# Mutating a nanobody against a TetR-type protein

The target is a bacterial HTH tetR-type domain-containing protein: MTHKNKTKDILIEVASQLFRIRGYDGVGLNDIIEESGIPKGSLYHYFPKGKEELAIVAINHTKEAVTSEIQKILARFEDPIKALQAHILQLSEHFGELDISGLPIGTIAAEKYSTSEPIRIACQSAFEDWQSTYVNKLLESGYSEQQSKDLSIVINAMVEGGILLSLTTKNGKPLQVIAEQIPLLLIKK

The starting nanobody, numbered sequentially along its chain: QVQLVESGGGLVQAGGSLRLSCAASGFVALIDAMAWFRRAPGKEREFVAAINRIDGRTFYTDSVKGRFTISRDHAKNTVSLQMNSLRPEDTAVYYCAAIRFRFTSYRLEYYWGQGTRVTVSA

Structure prediction before any mutation:
Amino acid sequence: MTHKNKTKDILIEVASQLFRIRGYDGVGLNDIIEESGIPKGSLYHYFPKGKEELAIVAINHTKEAVTSEIQKILARFEDPIKALQAHILQLSEHFGELDISGLPIGTIAAEKYSTSEPIRIACQSAFEDWQSTYVNKLLESGYSEQQSKDLSIVINAMVEGGILLSLTTKNGKPLQVIAEQIPLLLIKK
Amino acid sequence: QVQLVESGGGLVQAGGSLRLSCAASGFVALIDAMAWFRRAPGKEREFVAAINRIDGRTFYTDSVKGRFTISRDHAKNTVSLQMNSLRPEDTAVYYCAAIRFRFTSYRLEYYWGQGTRVTVSA
């Protein structure tokens, strides 16, 4: 019986953490072993195909965790403008000197899109799931299906870009500016 | 689920040295940084030093640069603060912190020790 346990989850979480900060190529399996405290044999037991297999599982884990968080904060407000602003402003609160942030998926996506088809597909699935949270919010607020899909791509791009700019400026102002633009973005014509 | 125990505080004369230690236990695998903060009497808690758990980069507030050194023992999840050339204004309760970055909401989650008192006499 394959045991699902704390050990596998720790490997996935540590790998996700390292990939977010250092990218795919910046992380070796030995780094994951060292940071997790999990023996090498256990890592290969859970992930016999190695680093790429672990990365796909880590990306899917990140996908589910971020999807759940977006759903939670959007559900706090009926007004889609307030919901999206709350989501974006929450992201803006903690940029600074510790340099422990990073893009949830964007670093790996940019690094591997042309060299690993399985990773490209996993990243695409993550972005699509996050866009789906925005689509659902806009649909329930009376936007058409096509408008909801188009706006959700824009919102996803703005959030990813806002995080990147906030990382490089070491403050959350880019995301705050983006949040201020949500009312204009969502004007129905 | 993360527990922190500080040690090494005490009374020391200005110009002297102390070494603080902090041991982390519990679910420590996901901690992104470890840090020292201090609270002087009548003041707010302030940042002193931090070490990025992943790459070992260190960060210091300006008033302690060159005098304090933060270091870690990754295998034991222990962080230390070597405090040299101590001044009366360094008198404070020193708190160890473990910091987890919640990438889902871009929030910092802090786990605090109980603090250890450092008194620097003139």

All structures and binding effects here are computed rather than measured, so they could be mistaken.

1. F101W/F103H probably leaves the binder holding the target about as tightly as before, according to the prediction. Both mutations sit in the CDR3 loop. The larger W101 keeps target S101 and trades I100 for H94 and G102, while H103 leaves target R20 for E13, S16 and G102, with a backbone hydrogen bond to E13. The new contacts bring no clear gain, so the starting design remains the running best.

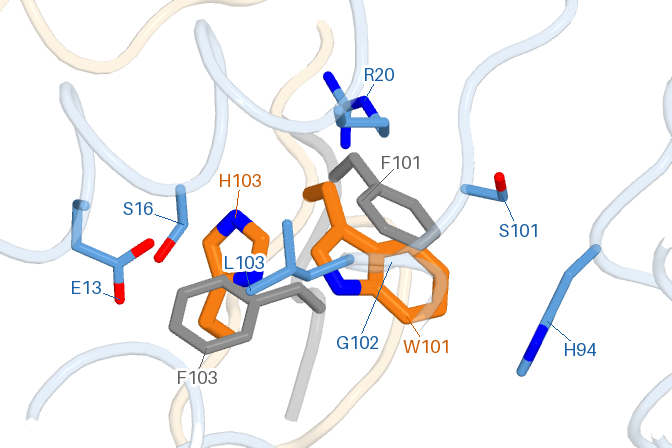
F101W/F103H with the old binder laid onto the new pose, showing old side chains in gray, new ones in orange, and target residues including E13, R20 and H94 in blue. Throughout, dashed lines are the polar contacts of just the one model drawn; a bond that most other predictions lack is treated as absent in the text.

2. Scoring D32S/F103V suggests better predicted binding. In CDR1, serine gives up the aspartate's hydrogen bond to target Q17 but stays against I100. In CDR3, position 103 moves from target R20 to I12, E13 and H61, adding a backbone hydrogen bond to E13. Binder A29 also reaches target S36, while binder F101 loses target I100. A compact valine may fit these helices well, though either mutation could be responsible. Both are carried forward.

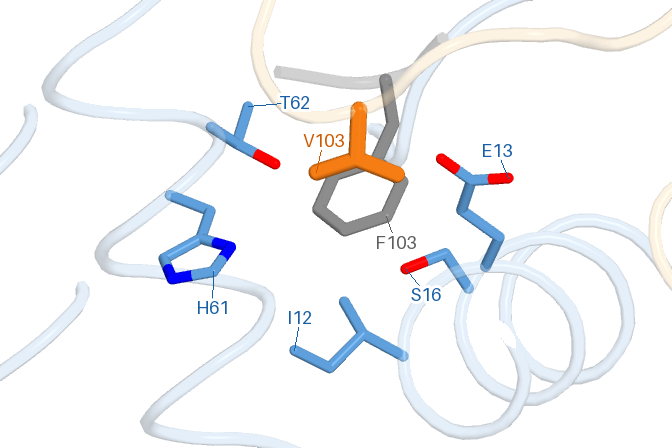
F103V near target I12, E13 and H61, with the old binder laid onto the new pose.

3. The mutant N52H/D55E/F101W/V103F is predicted to be roughly affinity-neutral. In CDR2, H52 gains a hydrogen bond to the backbone of target L98, and the longer E55 reaches a salt bridge with target R22. W101 adds target H94, but F103 loses target I12 and the backbone bond to E13. Gains and losses may cancel, and the running best is unchanged.

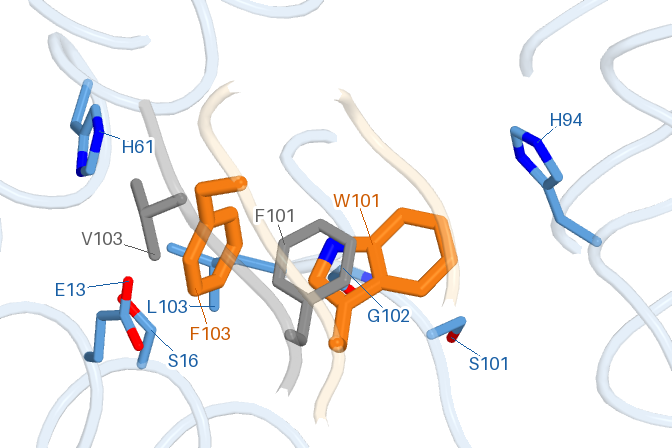
V103F and F101W beside target E13, H61, H94 and S101.

4. F27W/L30Q/R102Y/L108F is expected to leave the binder gripping far less tightly. Locally, things look favorable: W27 meets target I10, Q30 hydrogen-bonds to target E13, and F108 adds target H94, while position 102 stays marginal. Elsewhere, binder V103 loses its backbone bond to target E13, and binder Y106 leaves target G102. The new side chains may unsettle CDR3, and none is kept.

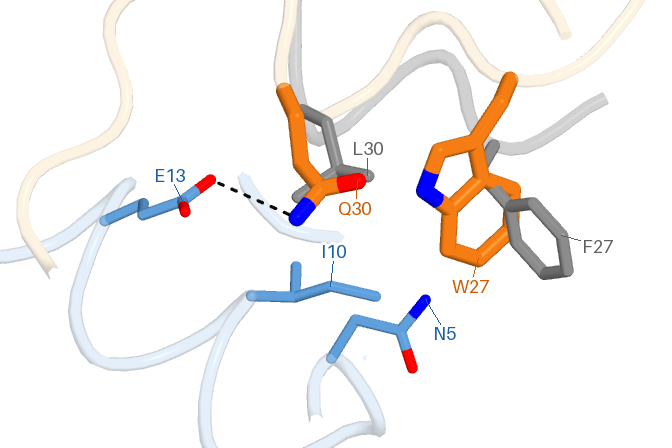
L30Q and F27W with target N5, I10 and E13.

5. Modelling S32G/T104V suggests much poorer binding. Without a side chain, G32 only grazes target Q17 and I100, where serine rests against I100. In CDR3, position 104 hardly meets the target as either threonine or valine. Glycine may loosen CDR1, or the loop may miss the hydroxyl at 104. Binder D55 also ends up near the similarly charged target D99. Despite a new salt bridge from binder R102 to target E13, the pair is dropped.

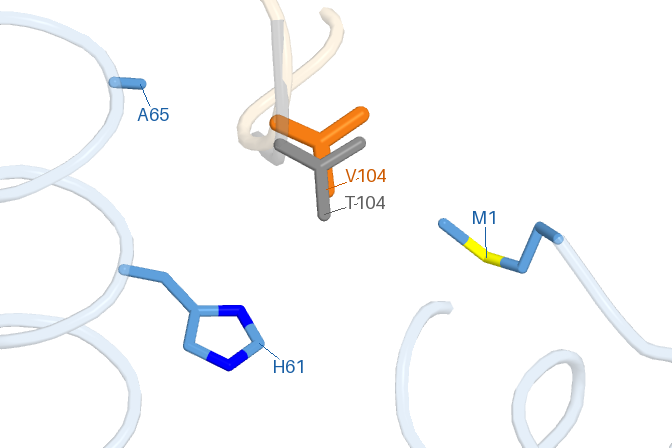
T104V with target H61 and A65.

6. T104S, on its own, is classed as affinity-enhancing in the prediction. Threonine skims target H61 and A65, and serine skims only A65, so the contacts do not explain the gain. Serine keeps the hydroxyl and sheds a methyl group, which might let CDR3 settle more easily. This mutation joins D32S/F103V in the running best.

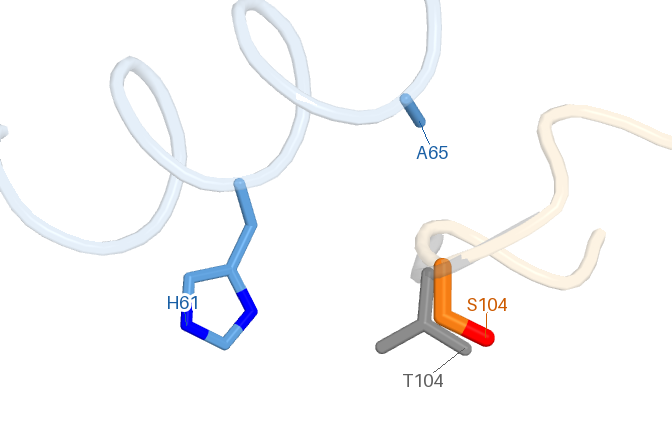
T104S with target H61 and A65.

7. S32R/R57Y/F101I/R102K probably weakens binding greatly, the prediction says. No reliable pose emerges, so only the old contacts offer clues. A long arginine replaces the small serine beside target I100, tyrosine removes the charge that pairs with target D99, and isoleucine replaces the ring lying on target S101 and G102. Any of these could hurt, and the running best stands.

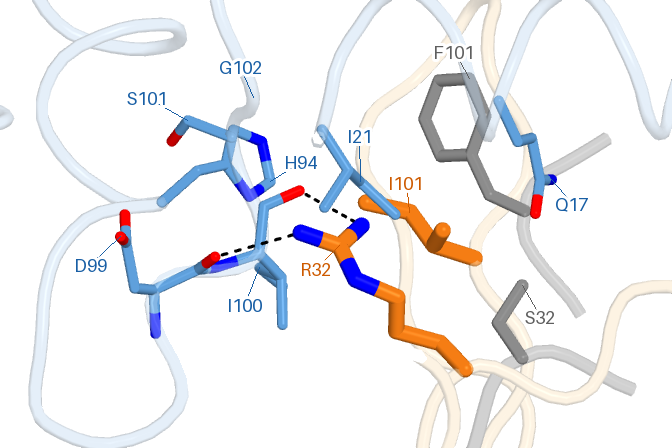
F101I and S32R near target Q17, I100, S101 and G102.

8. Scoring S32D/R100V/F101W/Y106F points to far poorer predicted binding. The mutant cannot be placed on the target with confidence. In the running best, binder R100 forms a salt bridge with target E13, which valine cannot do, and binder Y106 lies against target V66, H94 and G102. Losing that charge is one plausible cause, as are losing the tyrosine hydroxyl and restoring aspartate at 32. All four mutations are discarded.

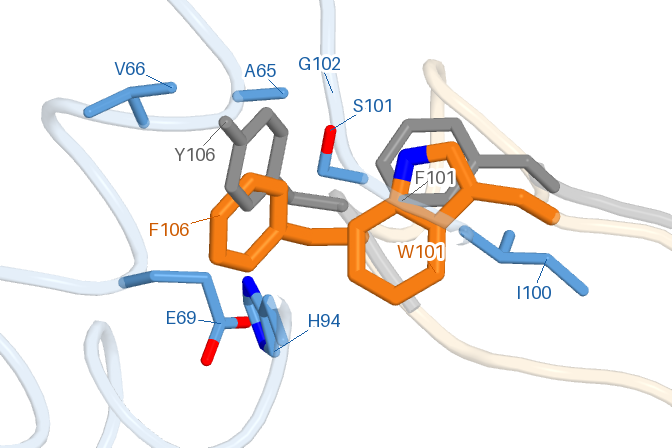
F101W and Y106F among target V66, H94, S101 and G102.

9. The computed verdict on S105T/L108K is approximately affinity-neutral. In CDR3, position 105 only brushes target A65 and E69 before and after. K108 rests on target I100 as leucine does, presumably through the hydrocarbon stretch of its side chain, which shows how a charged residue can still supply a nonpolar contact. Neither mutation is adopted in this step.

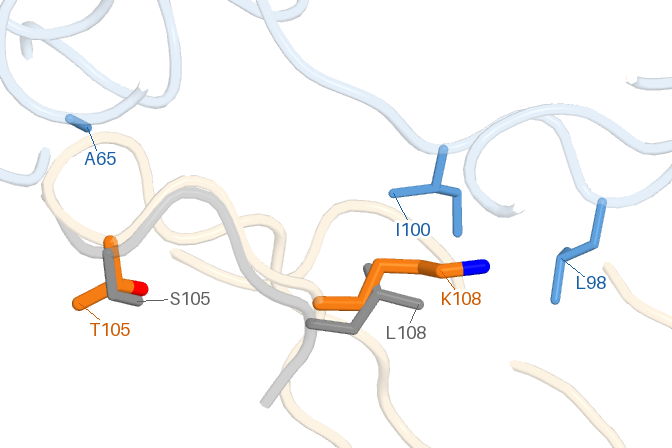
L108K and S105T with target A65, L98 and I100.

10. R100T/R107K is predicted to leave the binder attached much less tightly. Two CDR3 salt bridges disappear, from R100 to target E13 and from R107 to target E69. T100 finds no lasting contact, and K107 sits near the positive target K72. Keeping a charge evidently does not guarantee keeping its partner, perhaps because lysine lacks arginine's reach and broad hydrogen-bonding tip. Both arginines stay.

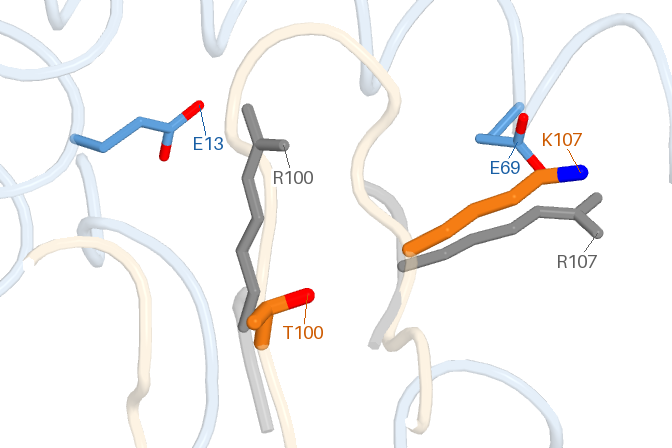
R107K and R100T with target E13 and E69.

11. Modelling S32D/F59W/Y106Q/R107L suggests much weaker binding. The pose shifts, with D32 bonding to target Q17 and R20, and W59 in CDR2 to the backbone of target E97. Q106 contacts target L91 and H94 but gives up V66 and G102. L107 trades the salt bridge with target E69 for contact with Q90, and binder R57 loses its bridge to target D99. The new polar bonds apparently cannot make up for these losses, so the set is dropped.

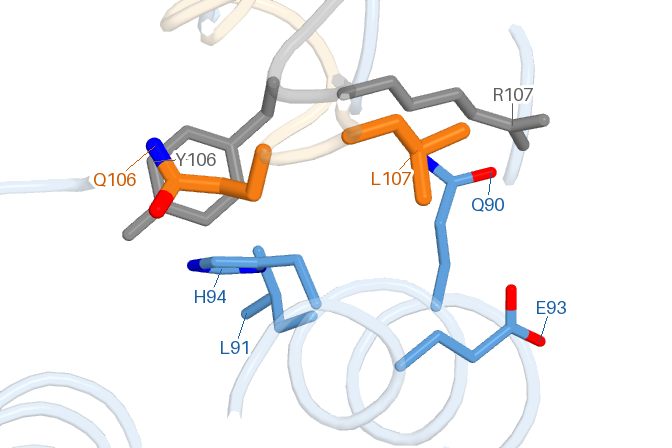
Y106Q and R107L near target Q90, L91 and H94, with the old binder laid onto the new pose.

12. I99L/S105T falls into the affinity-neutral class, with predicted binding about the same. At the base of CDR3, leucine covers target I100 just as isoleucine does, and T105 remains on the fringe by target A65 and E69. Swapping similarly sized aliphatic side chains seems to be tolerated at 99, but the running best does not change.

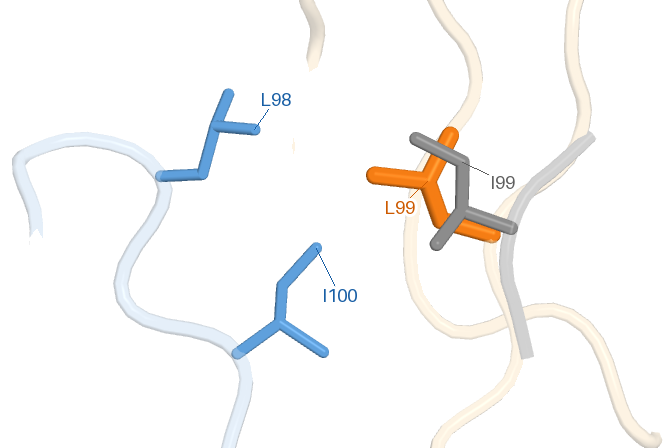
I99L beside target L98 and I100.

13. F59N/I99W/R102H/V103H probably loosens the binder's hold a great deal, going by the prediction. With no trustworthy pose, the new contacts are unknown. Asparagine removes the ring that lies on target E97 and L98, while tryptophan may crowd target I100. Histidine at 103 is part of the neutral pair in step 1, so it is hard to blame alone. Nothing is carried forward.

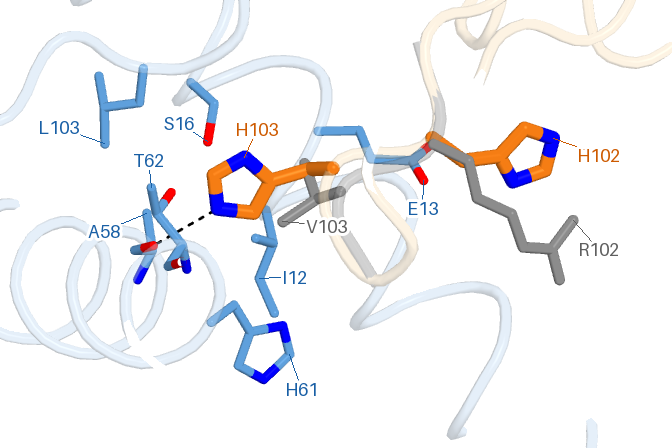
V103H and R102H near target I12, E13 and H61.

14. Scoring F27D/N52E/D55E/L108K indicates better predicted binding. In CDR1, D27 turns a packing contact with target K6 into a salt bridge. In CDR2, E55 keeps target I21 and pairs with R22, while E52 hardly touches the target. K108 stays on target I100, and binder R57 loses its bridge to target D99. Matching the target's positive charges is a reasonable explanation, although D55E and L108K each appear in an earlier neutral set and no mutation is isolated. All four enter the running best.

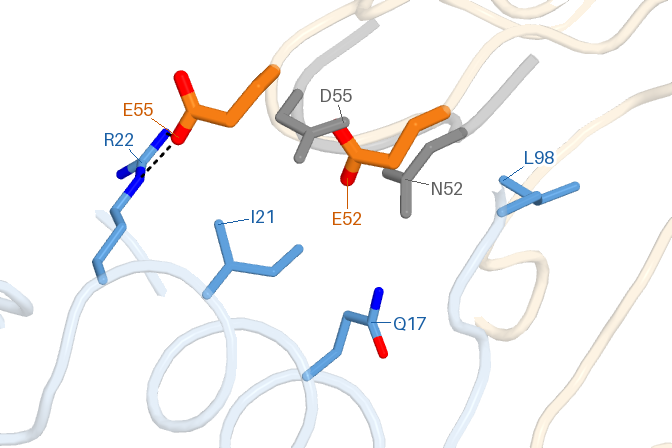
D55E and N52E with target I21, R22 and L98.

15. The mutant S32D/E52N/V103F/S104T is predicted to be strongly affinity-reducing. It restores four starting residues and yields no dependable pose. The small side chains at target I100 and at target E13 and H61 are replaced, and the serine gained in step 6 is undone. The earlier improvements appear to matter still, alongside the new charges, so the reversions are rejected.

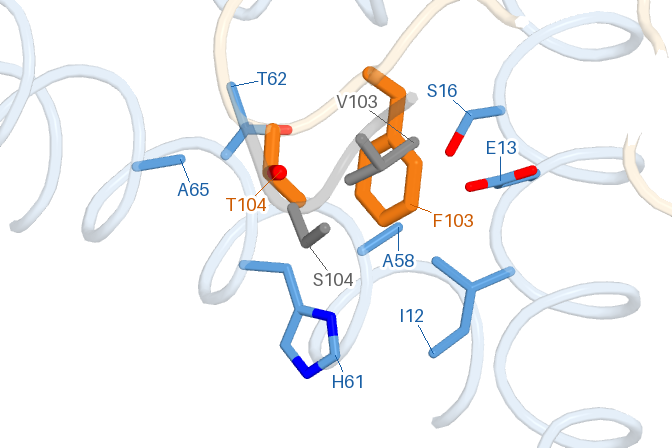
V103F and S104T near target E13, H61 and A65.

16. A33F/Y106I is expected to leave the binder holding on less tightly. In CDR1, F33 keeps target L98 and adds I100. In CDR3, tyrosine spans target T62, A65, V66 and H94, whereas isoleucine reaches only V66 and E69. Binder V103 also loses target H61 and its backbone bond to E13. The broad ring may both cover this surface and support the loop, and the running best is retained.

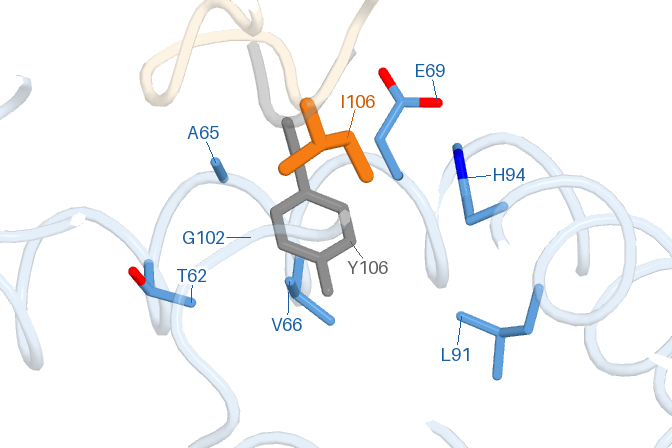
Y106I among target T62, A65, V66, E69 and H94.

17. Modelling F101S/R107K suggests far poorer binding. Serine only skims the target loop from I100 to G102 that phenylalanine covers, and lysine again fails to keep the salt bridge with target E69. Binder V103 loses its backbone bond to target E13, and binder Y106 slips off target T62 and A65. The disturbance seems to spread through CDR3, and neither mutation is kept.

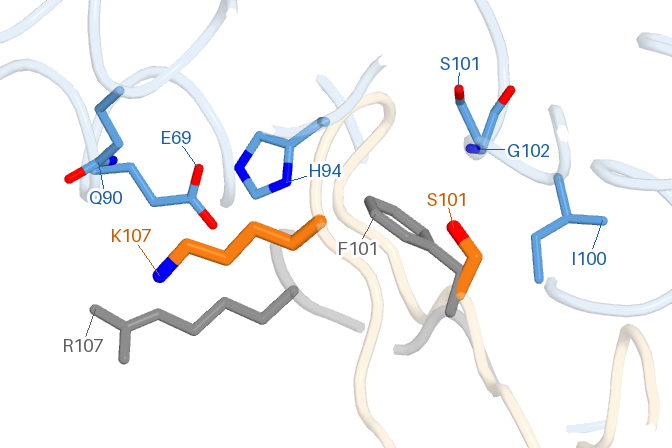
F101S and R107K with target E69, H94, I100, S101 and G102.

18. The prediction classes D27F/F101W/V103F/K108L as strongly affinity-reducing. F27 still touches target K6 but cannot pair with its charge. W101 loses target I100, F103 loses target H61 and the backbone bond to E13, and L108 stays on target I100. Since F101W and V103F also occur in the neutral step 3, the lost salt bridge may matter, or the cost of those rings may depend on their neighbors. The running best holds.

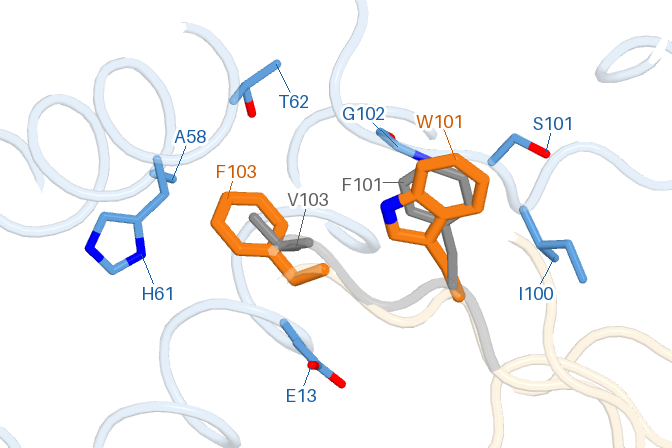
V103F and F101W near target E13, H61, I100 and S101.

The best design overall comes from step 14 and carries F27D/D32S/N52E/D55E/F103V/T104S/L108K. It is predicted to bind far better than the starting nanobody, with a confidently modelled interface.

Its sequence: QVQLVESGGGLVQAGGSLRLSCAASGDVALISAMAWFRRAPGKEREFVAAIERIEGRTFYTDSVKGRFTISRDHAKNTVSLQMNSLRPEDTAVYYCAAIRFRVSSYRKEYYWGQGTRVTVSA

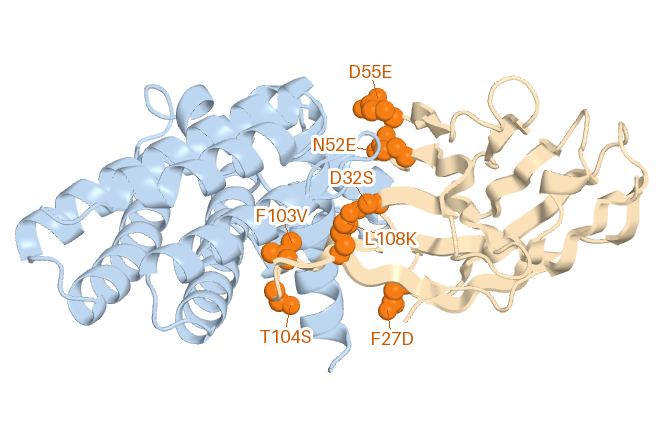
The whole final complex, with the target in pale blue, the binder in pale orange, and side chains that differ from the start as orange spheres.

So what does this target want? The predictions favor complementary charges along its helices. Acidic binder residues D27 and E55 meet target K6 and R22, while binder R53, R100 and R107 meet target E35, E13 and E69. Every set that replaces the arginine at 100 or 107 fares much worse, even with lysine at 107, although each includes other mutations.

They also favor nonpolar cover for the target loop from E97 to G102, supplied by aromatic rings at binder positions 59 and 101, an aliphatic residue at 99, and leucine or lysine at 108. On the helices, binder L30 lies against target I10 and E13, binder I54 against target Q17, L18 and I21, and binder Y106 across target T62, A65, V66 and H94.

Elsewhere in the binder, the predictions prefer small side chains: serine at 32, valine at 103 with its backbone bond to target E13, and serine at 104, the only choice tested alone. They argue against glycine or a charge at 32, against removing the rings at 59, 101 or 106, and against adding bulk that gains local contacts while CDR3 loses its own.